User: One phenylalanine stands out on the surface of this tail assembly chaperone, in the middle of a helical patch where a two-helix minibinder is modelled to sit. Here are the two chains.
Target, tail assembly chaperone: MAKKFSIKRDPTFKATVNLPSPGQEPVPVEFTFKWMDRKELTKFNDDRYQFFVTKVPDYAKEEGVTGIDVAQFVIDYEVPQLRAIIAGWDIEEEFNDENLQALVEAGSELPAAIVNGYLASYDKAREGN
Starting binder: KKLTKKQSEIAVKFYEEAVEEIEKQAKEMLEENEDEEDDEATRKAQQFMFKEFDKAQYKYVRLVFELEAAN

Here is the predicted structure of the unmutated complex.
């Protein structure tokens, strides 16, 4: 039985992200990601742009702000950013809010790799292959 | 081991200058592909920009830690 195309897509899709590991080969991890439509994806990218261009330097300029404060400021952004796009993962720890926080805190390179892998999944579909 | 105000200003300027250079490079990528069907060029420039932004904030945080350790 052939299914017709529907405007309403599946709410999630799977993609493999190679997570960097210091001193080792990157580890391939399968993520279950949340699908965003064009409007949602545009807002996601705009929020990310505003964070790096405006919010980070504005916060870093505040009196008394330390390196630990800025590092925490970035973590506080990255956790909800990942929560907005991840519905599940194939790593040893269970997917939940505590472990997502721990993942973000484990290495600054991990959230970046995941978001880049997420966005790259849309690029592959556009390239047609 | 907090940064002095001057150290903080230098570190923030380092980040801001990196972001400006990254934006300039992203704009140059778009200008090199200013044909009317440039959706792919836009996606590639955005990917480059965000990848470089991630690197820039990481380098900023490390710079601050190094400066704090030197005090």
């Amino acid at each position: 039985m052939a299914k017709k195309f529907s405007i309403k897509r599946d709410p999630t899709f799977k993609a493999t992200v190679n997570l960097p590991s210091p001193g080792q080969e990157p580890v391939p991890v399968e993520f279950t990601f949340k699908w965003m439509d064009r409007k949602e994806l545009t807002k996601f990218n705009d929020d990310r742009y505003q964070f790096f261009v405006t919010k980070v330097p504005d916060y870093a300029k505040e009196e008394g702000v330390t390196g630990i404060d800025v590092a925490q400021f970035v973590i506080d952004y990255e956790v909800p950013q990942l929560r907005a796009i991840i519905a599940g993962w194939d790593i040893e720890e269970e997917f939940n809010d505590e472990n997502l926080q721990a993942l973000v805190e484990a290495g600054s390179e991990l959230p970046a790799a995941i978001v880049n892998g997420y966005l790259a999944s849309y690029d592959k579909a556009r390239e047609g292959n | 081991k907090k940064l002095t105000k001057k150290q903080s200003e230098i570190a923030v300027k380092f980040y801001e200058e990196a972001v400006e250079e990254i934006e300039k490079q992203a704009k140059e990528m778009l200008e090199e592909n200013e044909d009317e069907e440039d959706d792919e060029a836009t996606r590639k420039a955005q990917q480059f920009m965000f990848k470089e932004f991630d690197k820039a904030q990481y380098k900023y945080v490390r710079l601050v830690f190094e400066l704090e350790a030197a005090n």
That phenylalanine is the target's F52. What touches it at the start?

Reply: The binder's F50, F53 and Q57, from its second helix, all pack on F52, and Y15, from the first helix, makes an H-bond to its backbone. Around it, F50 and F53 also cover the target's Y49, while F65 reaches G67 and I68. Charged pairs lie further out: binder E16 with target K61, D54 with R48, R43 with D123, and D39 with R126. All of this, outcomes included, is computed; nothing here is a laboratory result. Each step is compared with the working design, the best so far.

User: The first step makes three substitutions: D39Y in the loop, and F53W and F65Q on helix 2. How does it fare?

Reply: It comes out far behind in the prediction, so the starting binder remains the working design. The model finds no reliable placement for the new side chains. What is given up is clear: D39's salt bridge with target R126, F53's packing on Y49, F52 and V53, and F65's on G67 and I68. Tryptophan is larger than phenylalanine and may not fit the same space, but three changes share the result.

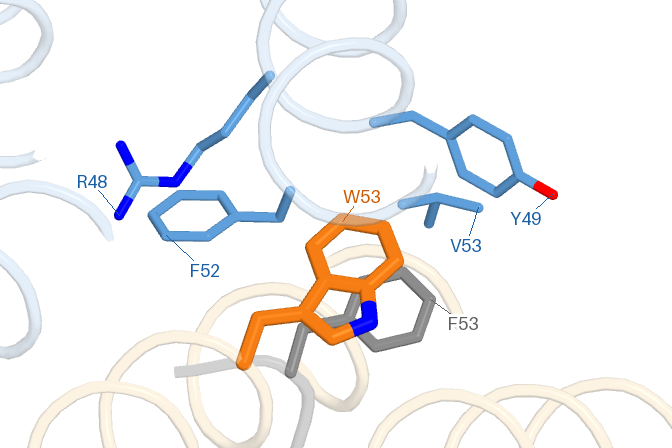
F53W beside the target's R48, Y49, F52 and V53, with the old side chain gray, the new one orange and the target's residues blue. Here and below, any dashes link polar atoms that lie close in one sampled model; the text goes by what most predictions agree on, which may be fewer bonds.

User: Next, Y15M on helix 1 together with F65K on helix 2?

Reply: Far behind again in the prediction, and the working design is unchanged. Y15 had packed on the target's V56 and P57 besides its H-bond to the F52 backbone. Methionine's side chain cannot make that H-bond, and F65K puts a charge where a ring met G67 and I68. Either could plausibly hurt; the pose is too uncertain to say which does.

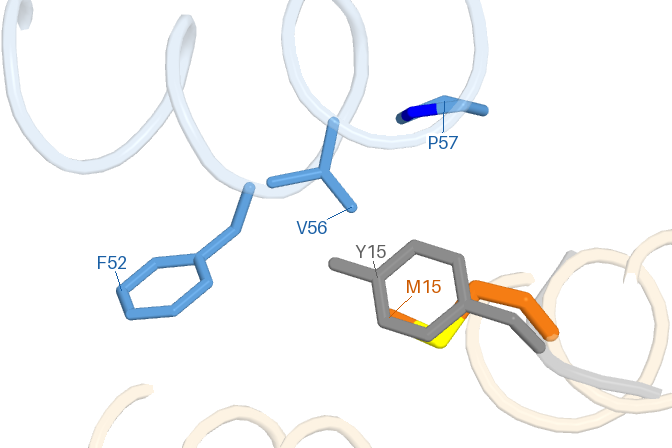
Y15M, laid onto the earlier design's pose, with the target's F52, V56 and P57.

User: What about V19K on helix 1, with F50Y and F65I on helix 2?

Reply: This step also comes out far behind in the prediction and is dropped. V19 only grazes the target's F52 and V53, whereas F50 packs on N45, R48, Y49 and F52. The likeliest problem is lysine's charge beside F52 and V53, though F50Y and F65I alter larger contacts and no trustworthy pose separates the three.

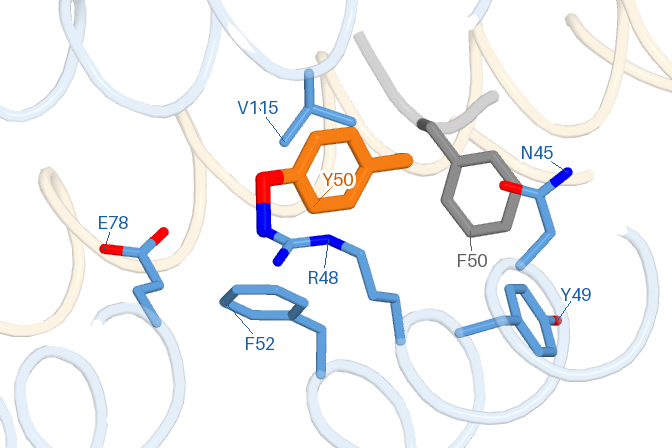
F50Y near the target's N45, R48, Y49, F52, E78 and V115.

User: Now two helix 2 substitutions, R43D and F50I.

Reply: The prediction puts this pair behind, by a smaller margin than the earlier steps, and the working design stays. R43 had a salt bridge with the target's D123; D43 sets like charge against it. I50 leaves N45, Y49 and F52 for A112, V115 and N116, keeping only R48. The backbone of Q47 gains an H-bond to N116, but E16 loses P57 and F65 loses G67. The charge clash probably contributes, though the shift at position 50 may matter as much.

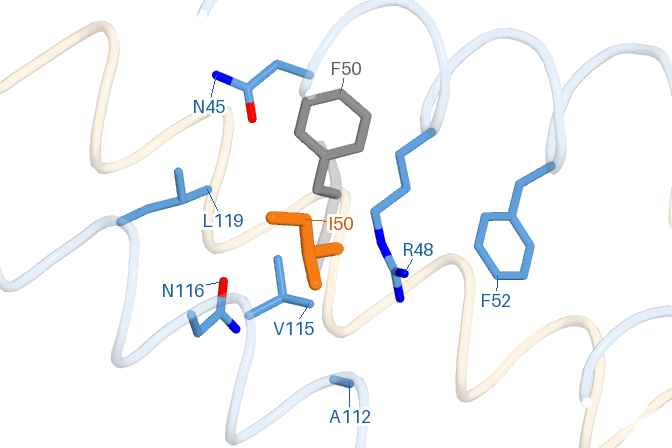
F50I with the target's N45, R48, F52, A112, V115, N116 and L119.

User: Then F53L and Y58F, both on helix 2?

Reply: Far behind in the prediction; neither is kept. F58 holds the contact Y58 had with the target's S108. L53 keeps Y49 but loses F52 and V53, while Y15 newly packs on F52. Leucine lacks the aromatic ring, which may explain the thinner packing, but the step doesn't test F53L alone.

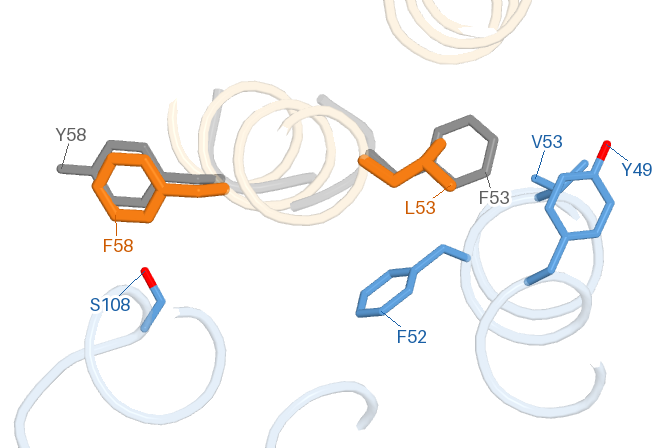
F53L and Y58F with the target's Y49, F52, V53 and S108.

User: The next step joins Y15L on helix 1 to F53I and Q57M on helix 2.

Reply: In the prediction this lands far behind, and the working design holds. Y15's H-bond and F53's aromatic packing are both at stake, along with Q57's contacts with the target's F52 and V74. Leucine cannot replace the H-bond, a plausible part of the loss. With the model unsure of the binder's position, the shares can't be divided.

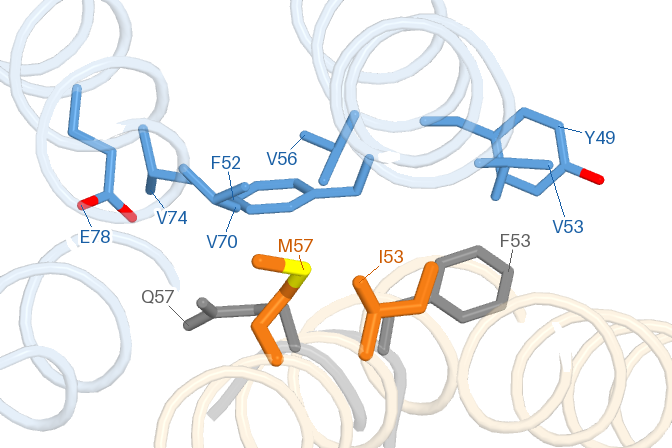
F53I and Q57M around the target's Y49, F52, V53, V56, V70, V74 and E78.

User: How about D39N in the loop, with F53L and E68Q on helix 2?

Reply: It comes out far behind in the prediction and goes no further. N39 loses the salt bridge with the target's R126, as expected without the negative charge. L53 holds F52 and V53 but not Y49, and Q68 loses E68's H-bond to the G67 backbone. E16 and F65 also lose their contacts with P57 and G67. Several losses coincide, so none can be singled out.

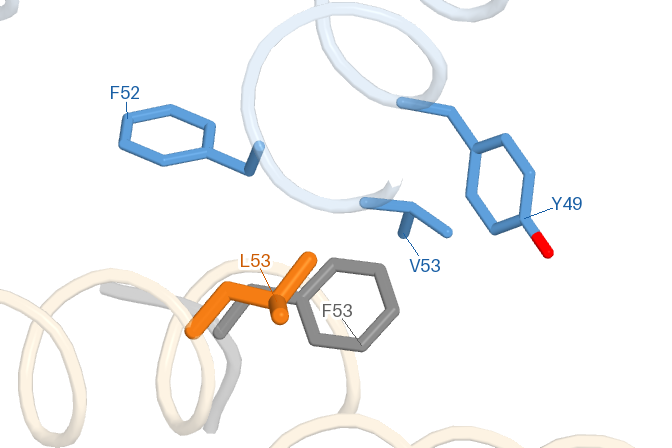
F53L with the target's Y49, F52 and V53.

User: Two neighbors on helix 1 change next: Y15E and E16K.

Reply: Far behind, the prediction says, so both are set aside. E16 had packed on the target's P57 and paired with K61. A lysine there would bring positive charge toward positive charge, while Y15E replaces an aromatic ring with a charged group near V56 and P57. Both look unfavorable, but the modelled pose is unreliable.

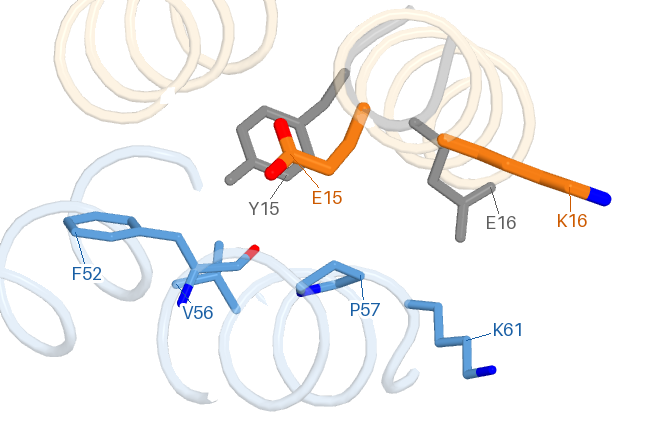
Y15E and E16K near the target's F52, V56, P57 and K61.

User: And Y15W on helix 1, with V64T and F65R on helix 2?

Reply: This trio comes out far behind in the prediction, leaving the working design alone. Tryptophan keeps an aromatic group at position 15 but is bulkier than tyrosine. V64 had touched the target's G67, and F65 had covered G67 and I68, where arginine brings charge. That charge may suit the spot poorly; no dependable contacts remain to check it.

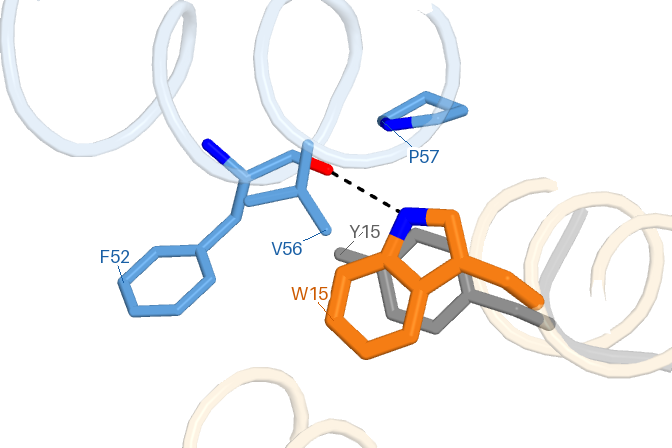
Y15W with the target's F52, V56 and P57.

User: Three more on helix 2: F53N, D54F and E68D.

Reply: The result is far behind in the prediction, and nothing carries forward. F53N swaps a greasy ring for a small polar group facing the target's Y49, F52 and V53. D54F removes the negative charge that paired with R48, and E68D shortens the side chain that reached the G67 backbone. The polarity change at 53 is a likely contributor, not a proven one.

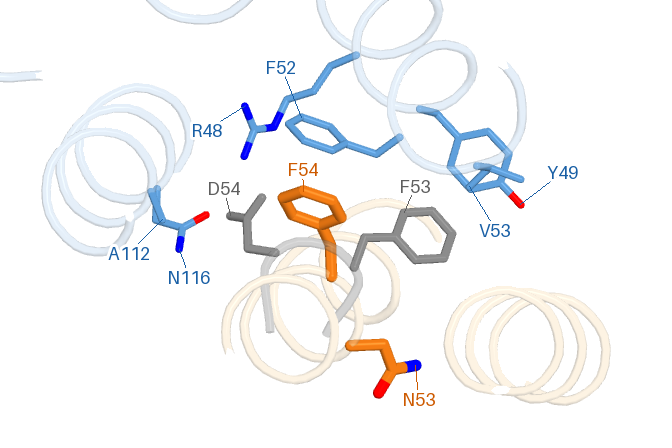
D54F and F53N with the target's R48, Y49, F52, V53, A112 and N116.

User: Now F53W and F65Q again, but with D39 left in place.

Reply: Still far behind in the prediction, so the working design stands. This comparison is useful: the large loss doesn't need D39Y. Changing F53 and F65 together is enough, though their separate effects remain unknown. Extra bulk at 53 and polarity at 65 are both reasonable suspects.

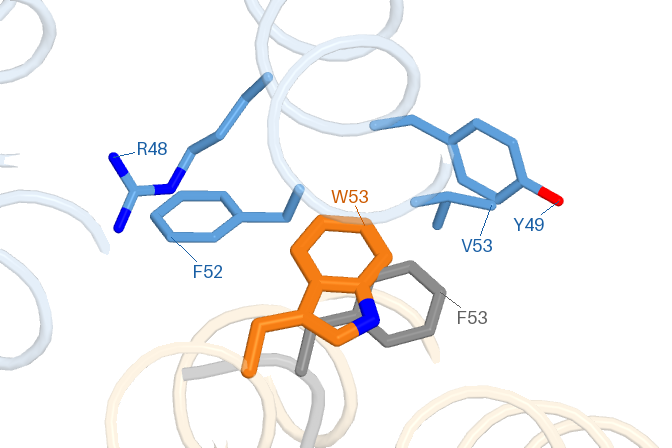
F53W, without the loop change, beside the target's R48, Y49, F52 and V53.

User: Next come E16P and E20A, both on helix 1.

Reply: They come out far behind in the prediction and are not adopted. E20 has no steady contact with the target, while E16 touches P57 and pairs with K61. Proline removes that charge and tends to disrupt a helix, which probably matters here, though E20A came along too.

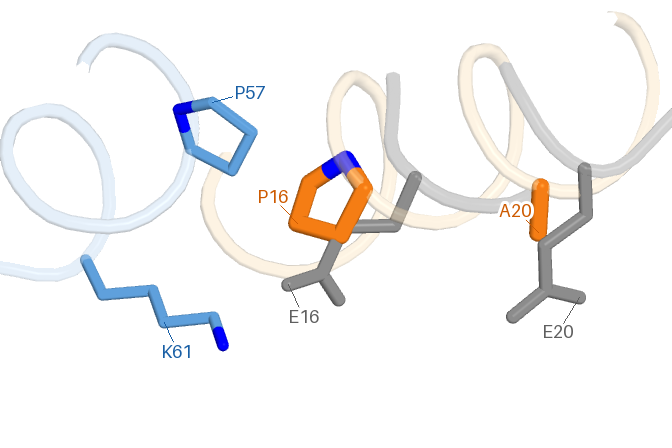
E16P and E20A near the target's P57 and K61.

User: This step takes S8R and V12L on helix 1 with Q47H on helix 2.

Reply: It comes out ahead in the prediction, and all three substitutions enter the working design. S8 had only grazed the target's A60; R8 packs on E63. L12 keeps V12's contacts with A60 and K61 and adds P57. H47 makes only slight contact, with N116. Elsewhere K2 reaches G64, L3 forms a backbone-to-backbone H-bond with V65, and Y15 packs on F52. The price is E16's contacts with P57 and K61, and V64's with G67. The longer side chains at 8 and 12 may help by reaching further, but the gain belongs to the set.

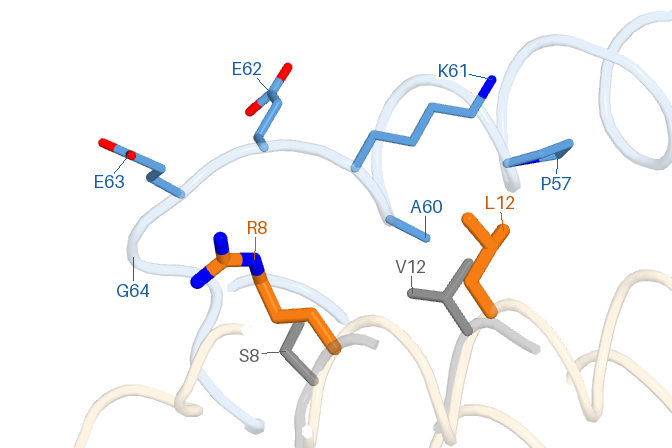
V12L and S8R with the target's P57, A60, K61, E62, E63 and G64.

User: From that design, L30A on helix 1 and V61I on helix 2?

Reply: Ahead once more in the prediction, so both join the working design. Position 30 has no steady target contact before or after. I61 keeps V61's packing on the target's V70 and adds A71, consistent with its slightly larger greasy side chain. R8 gains K61 and an H-bond to the V65 backbone, and E16 regains P57. L3's H-bond with V65, Y15's packing on F52 and Y58's on S108 disappear. The contacts can't tell whether L30A contributes.

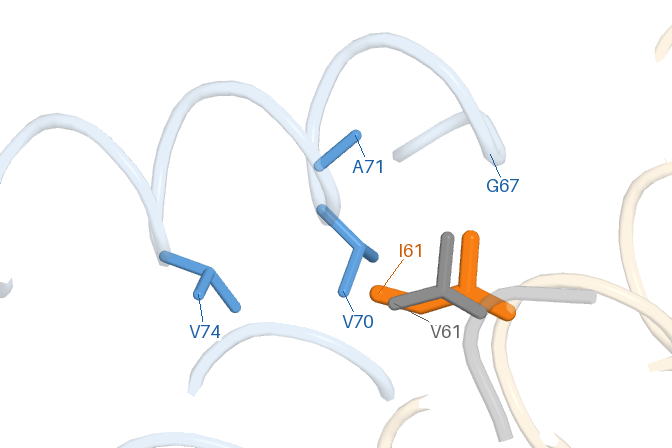
V61I with the target's G67, V70, A71 and V74.

User: What do L12Q and E23D on helix 1, plus M49I on helix 2, do?

Reply: They come out far behind in the prediction; the working design keeps L12, E23 and M49. L12 packs on the target's P57 and K61, while E23 and M49 both meet Y49, E23 through an H-bond as well. Glutamine's polarity may suit the P57 contact less well, but the uncertain pose leaves all three changes under suspicion.

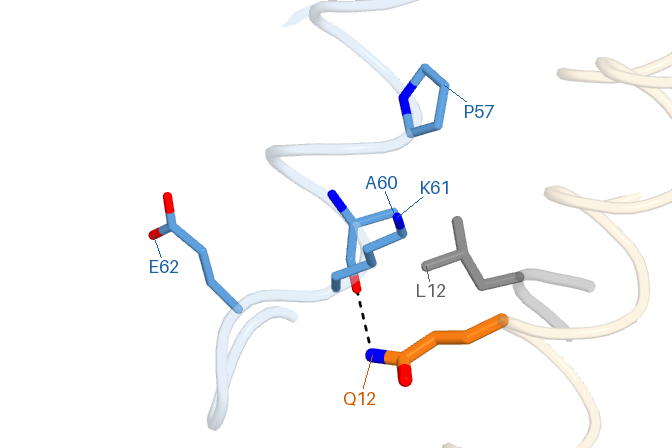
L12Q with the target's P57, A60, K61 and E62.

User: And L12A on helix 1 with F65M on helix 2?

Reply: Again far behind in the prediction, and rejected. M65 retains F65's contacts with the target's G67 and I68. A12 keeps K61 but loses P57, as its small size would suggest. R8 loses its packing on K61 and its H-bonds to the backbones of E62 and V65, while E16 regains its salt bridge with K61. The contact losses gather around helix 1, but F65M isn't thereby cleared.

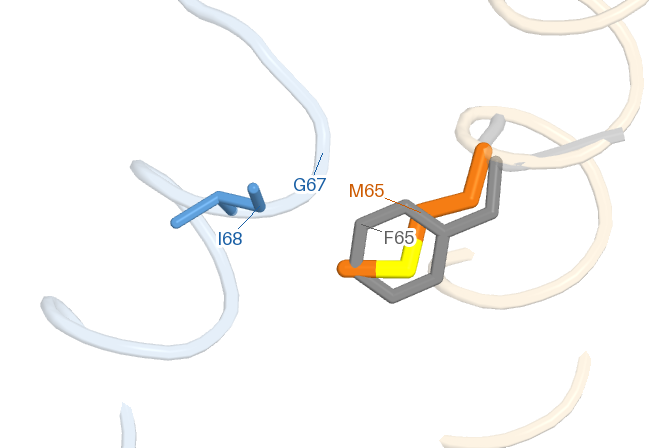
F65M with the target's G67 and I68.

User: How do R8M on helix 1 and Y60F on helix 2 compare?

Reply: They come out level with the working design in the prediction, so neither is carried forward. R8's H-bonds to the target backbone at A60, E62 and V65 vanish, as does its packing on K61 and E63; M8 packs on A60 and V65 instead. F60 keeps A60 and adds V56. E16 regains its salt bridge with K61, and F65 gains A71, while E68 loses T66. Greasy contacts may offset the lost polar ones.

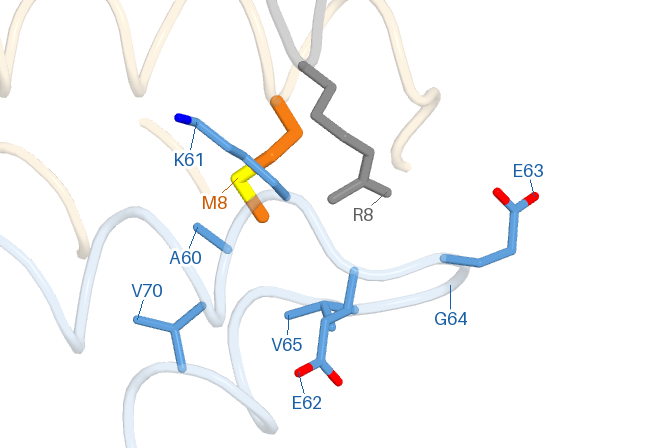
R8M among the target's A60, K61, E62, E63, G64, V65 and V70.

User: Now L12R on helix 1 with M49R on helix 2.

Reply: The pair falls far behind in the prediction, and the working design is unchanged. L12 had packed on the target's P57 and K61, and M49 on Y49. An arginine at 12 would bring positive charge near K61, a probable penalty, but M49R changes too and no firm pose shows the outcome.

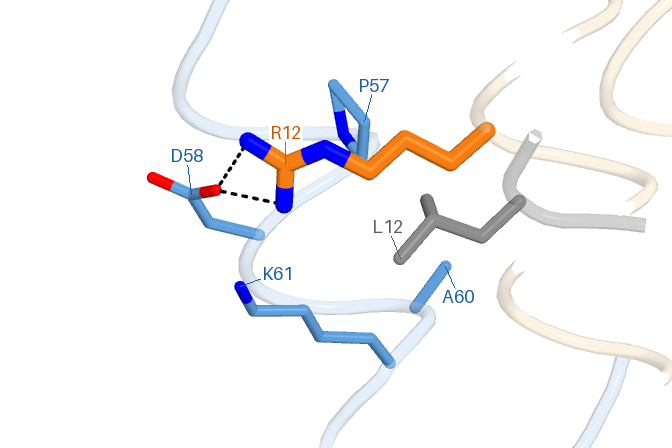
L12R with the target's P57, D58, A60 and K61.

User: And E40K with K51R, both on helix 2?

Reply: Level in the prediction, so the working design keeps E40 and K51. Position 40 has no steady target contact with either residue. K51 packs on the target's N116, which R51 only grazes, while K2 gains T66 and R43 gains a salt bridge with E127. Since K51R preserves the positive charge, a small effect is unsurprising.

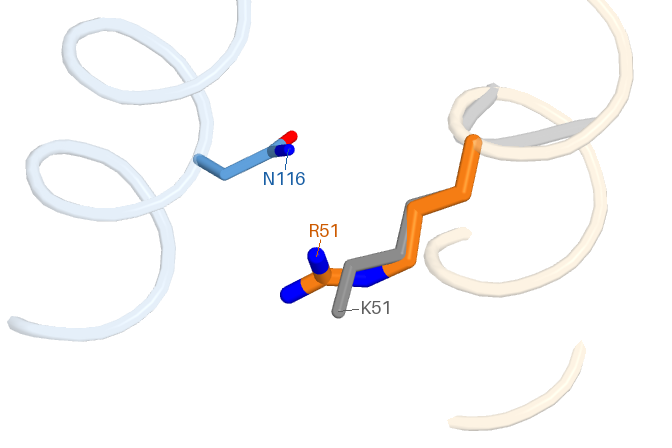
K51R beside the target's N116.

User: Which design stands at the end?

Reply: The one carrying S8R, V12L, Q47H, L30A and V61I, which comes out far ahead of the starting binder in the prediction.
Final binder: KKLTKKQREIALKFYEEAVEEIEKQAKEMAEENEDEEDDEATRKAQHFMFKEFDKAQYKYIRLVFELEAAN

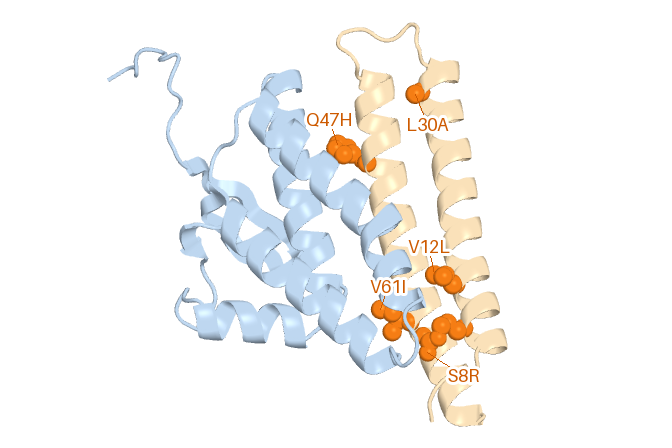
The whole final complex, target pale blue and binder pale orange, with the side chains that differ from the start as orange spheres.

User: What, then, does this target want from a binder?

Reply: The predictions favor an aromatic core on helix 2. F50 and F53 cover the target's Y49 and F52, and no tested replacement at either position improves the design: tyrosine or isoleucine at 50; tryptophan, leucine, isoleucine or asparagine at 53. F65, over G67 and I68, also looks worth keeping, though every change there came with others. On helix 1, Y15 combines packing on V56 and P57 with an H-bond to the F52 backbone, and none of its four replacements does well.

Around that core, leucine at 12 suits P57 and K61 better than the alanine, glutamine or arginine tried, with the caveat that each had company. Isoleucine at 61 fits V70 and A71. Position 8 favors a long side chain; arginine and methionine appear interchangeable, at least when Y60F accompanies the methionine.

For charge, the predictions favor glutamate at 16, near K61, and arginine at 43, near D123. Best avoided are lysine or proline at 16, aspartate at 43, and charged or polar groups in the greasy patches at 12, 53 and 65. Those cautions come from combined substitutions, so each is a strong hint rather than an isolated effect.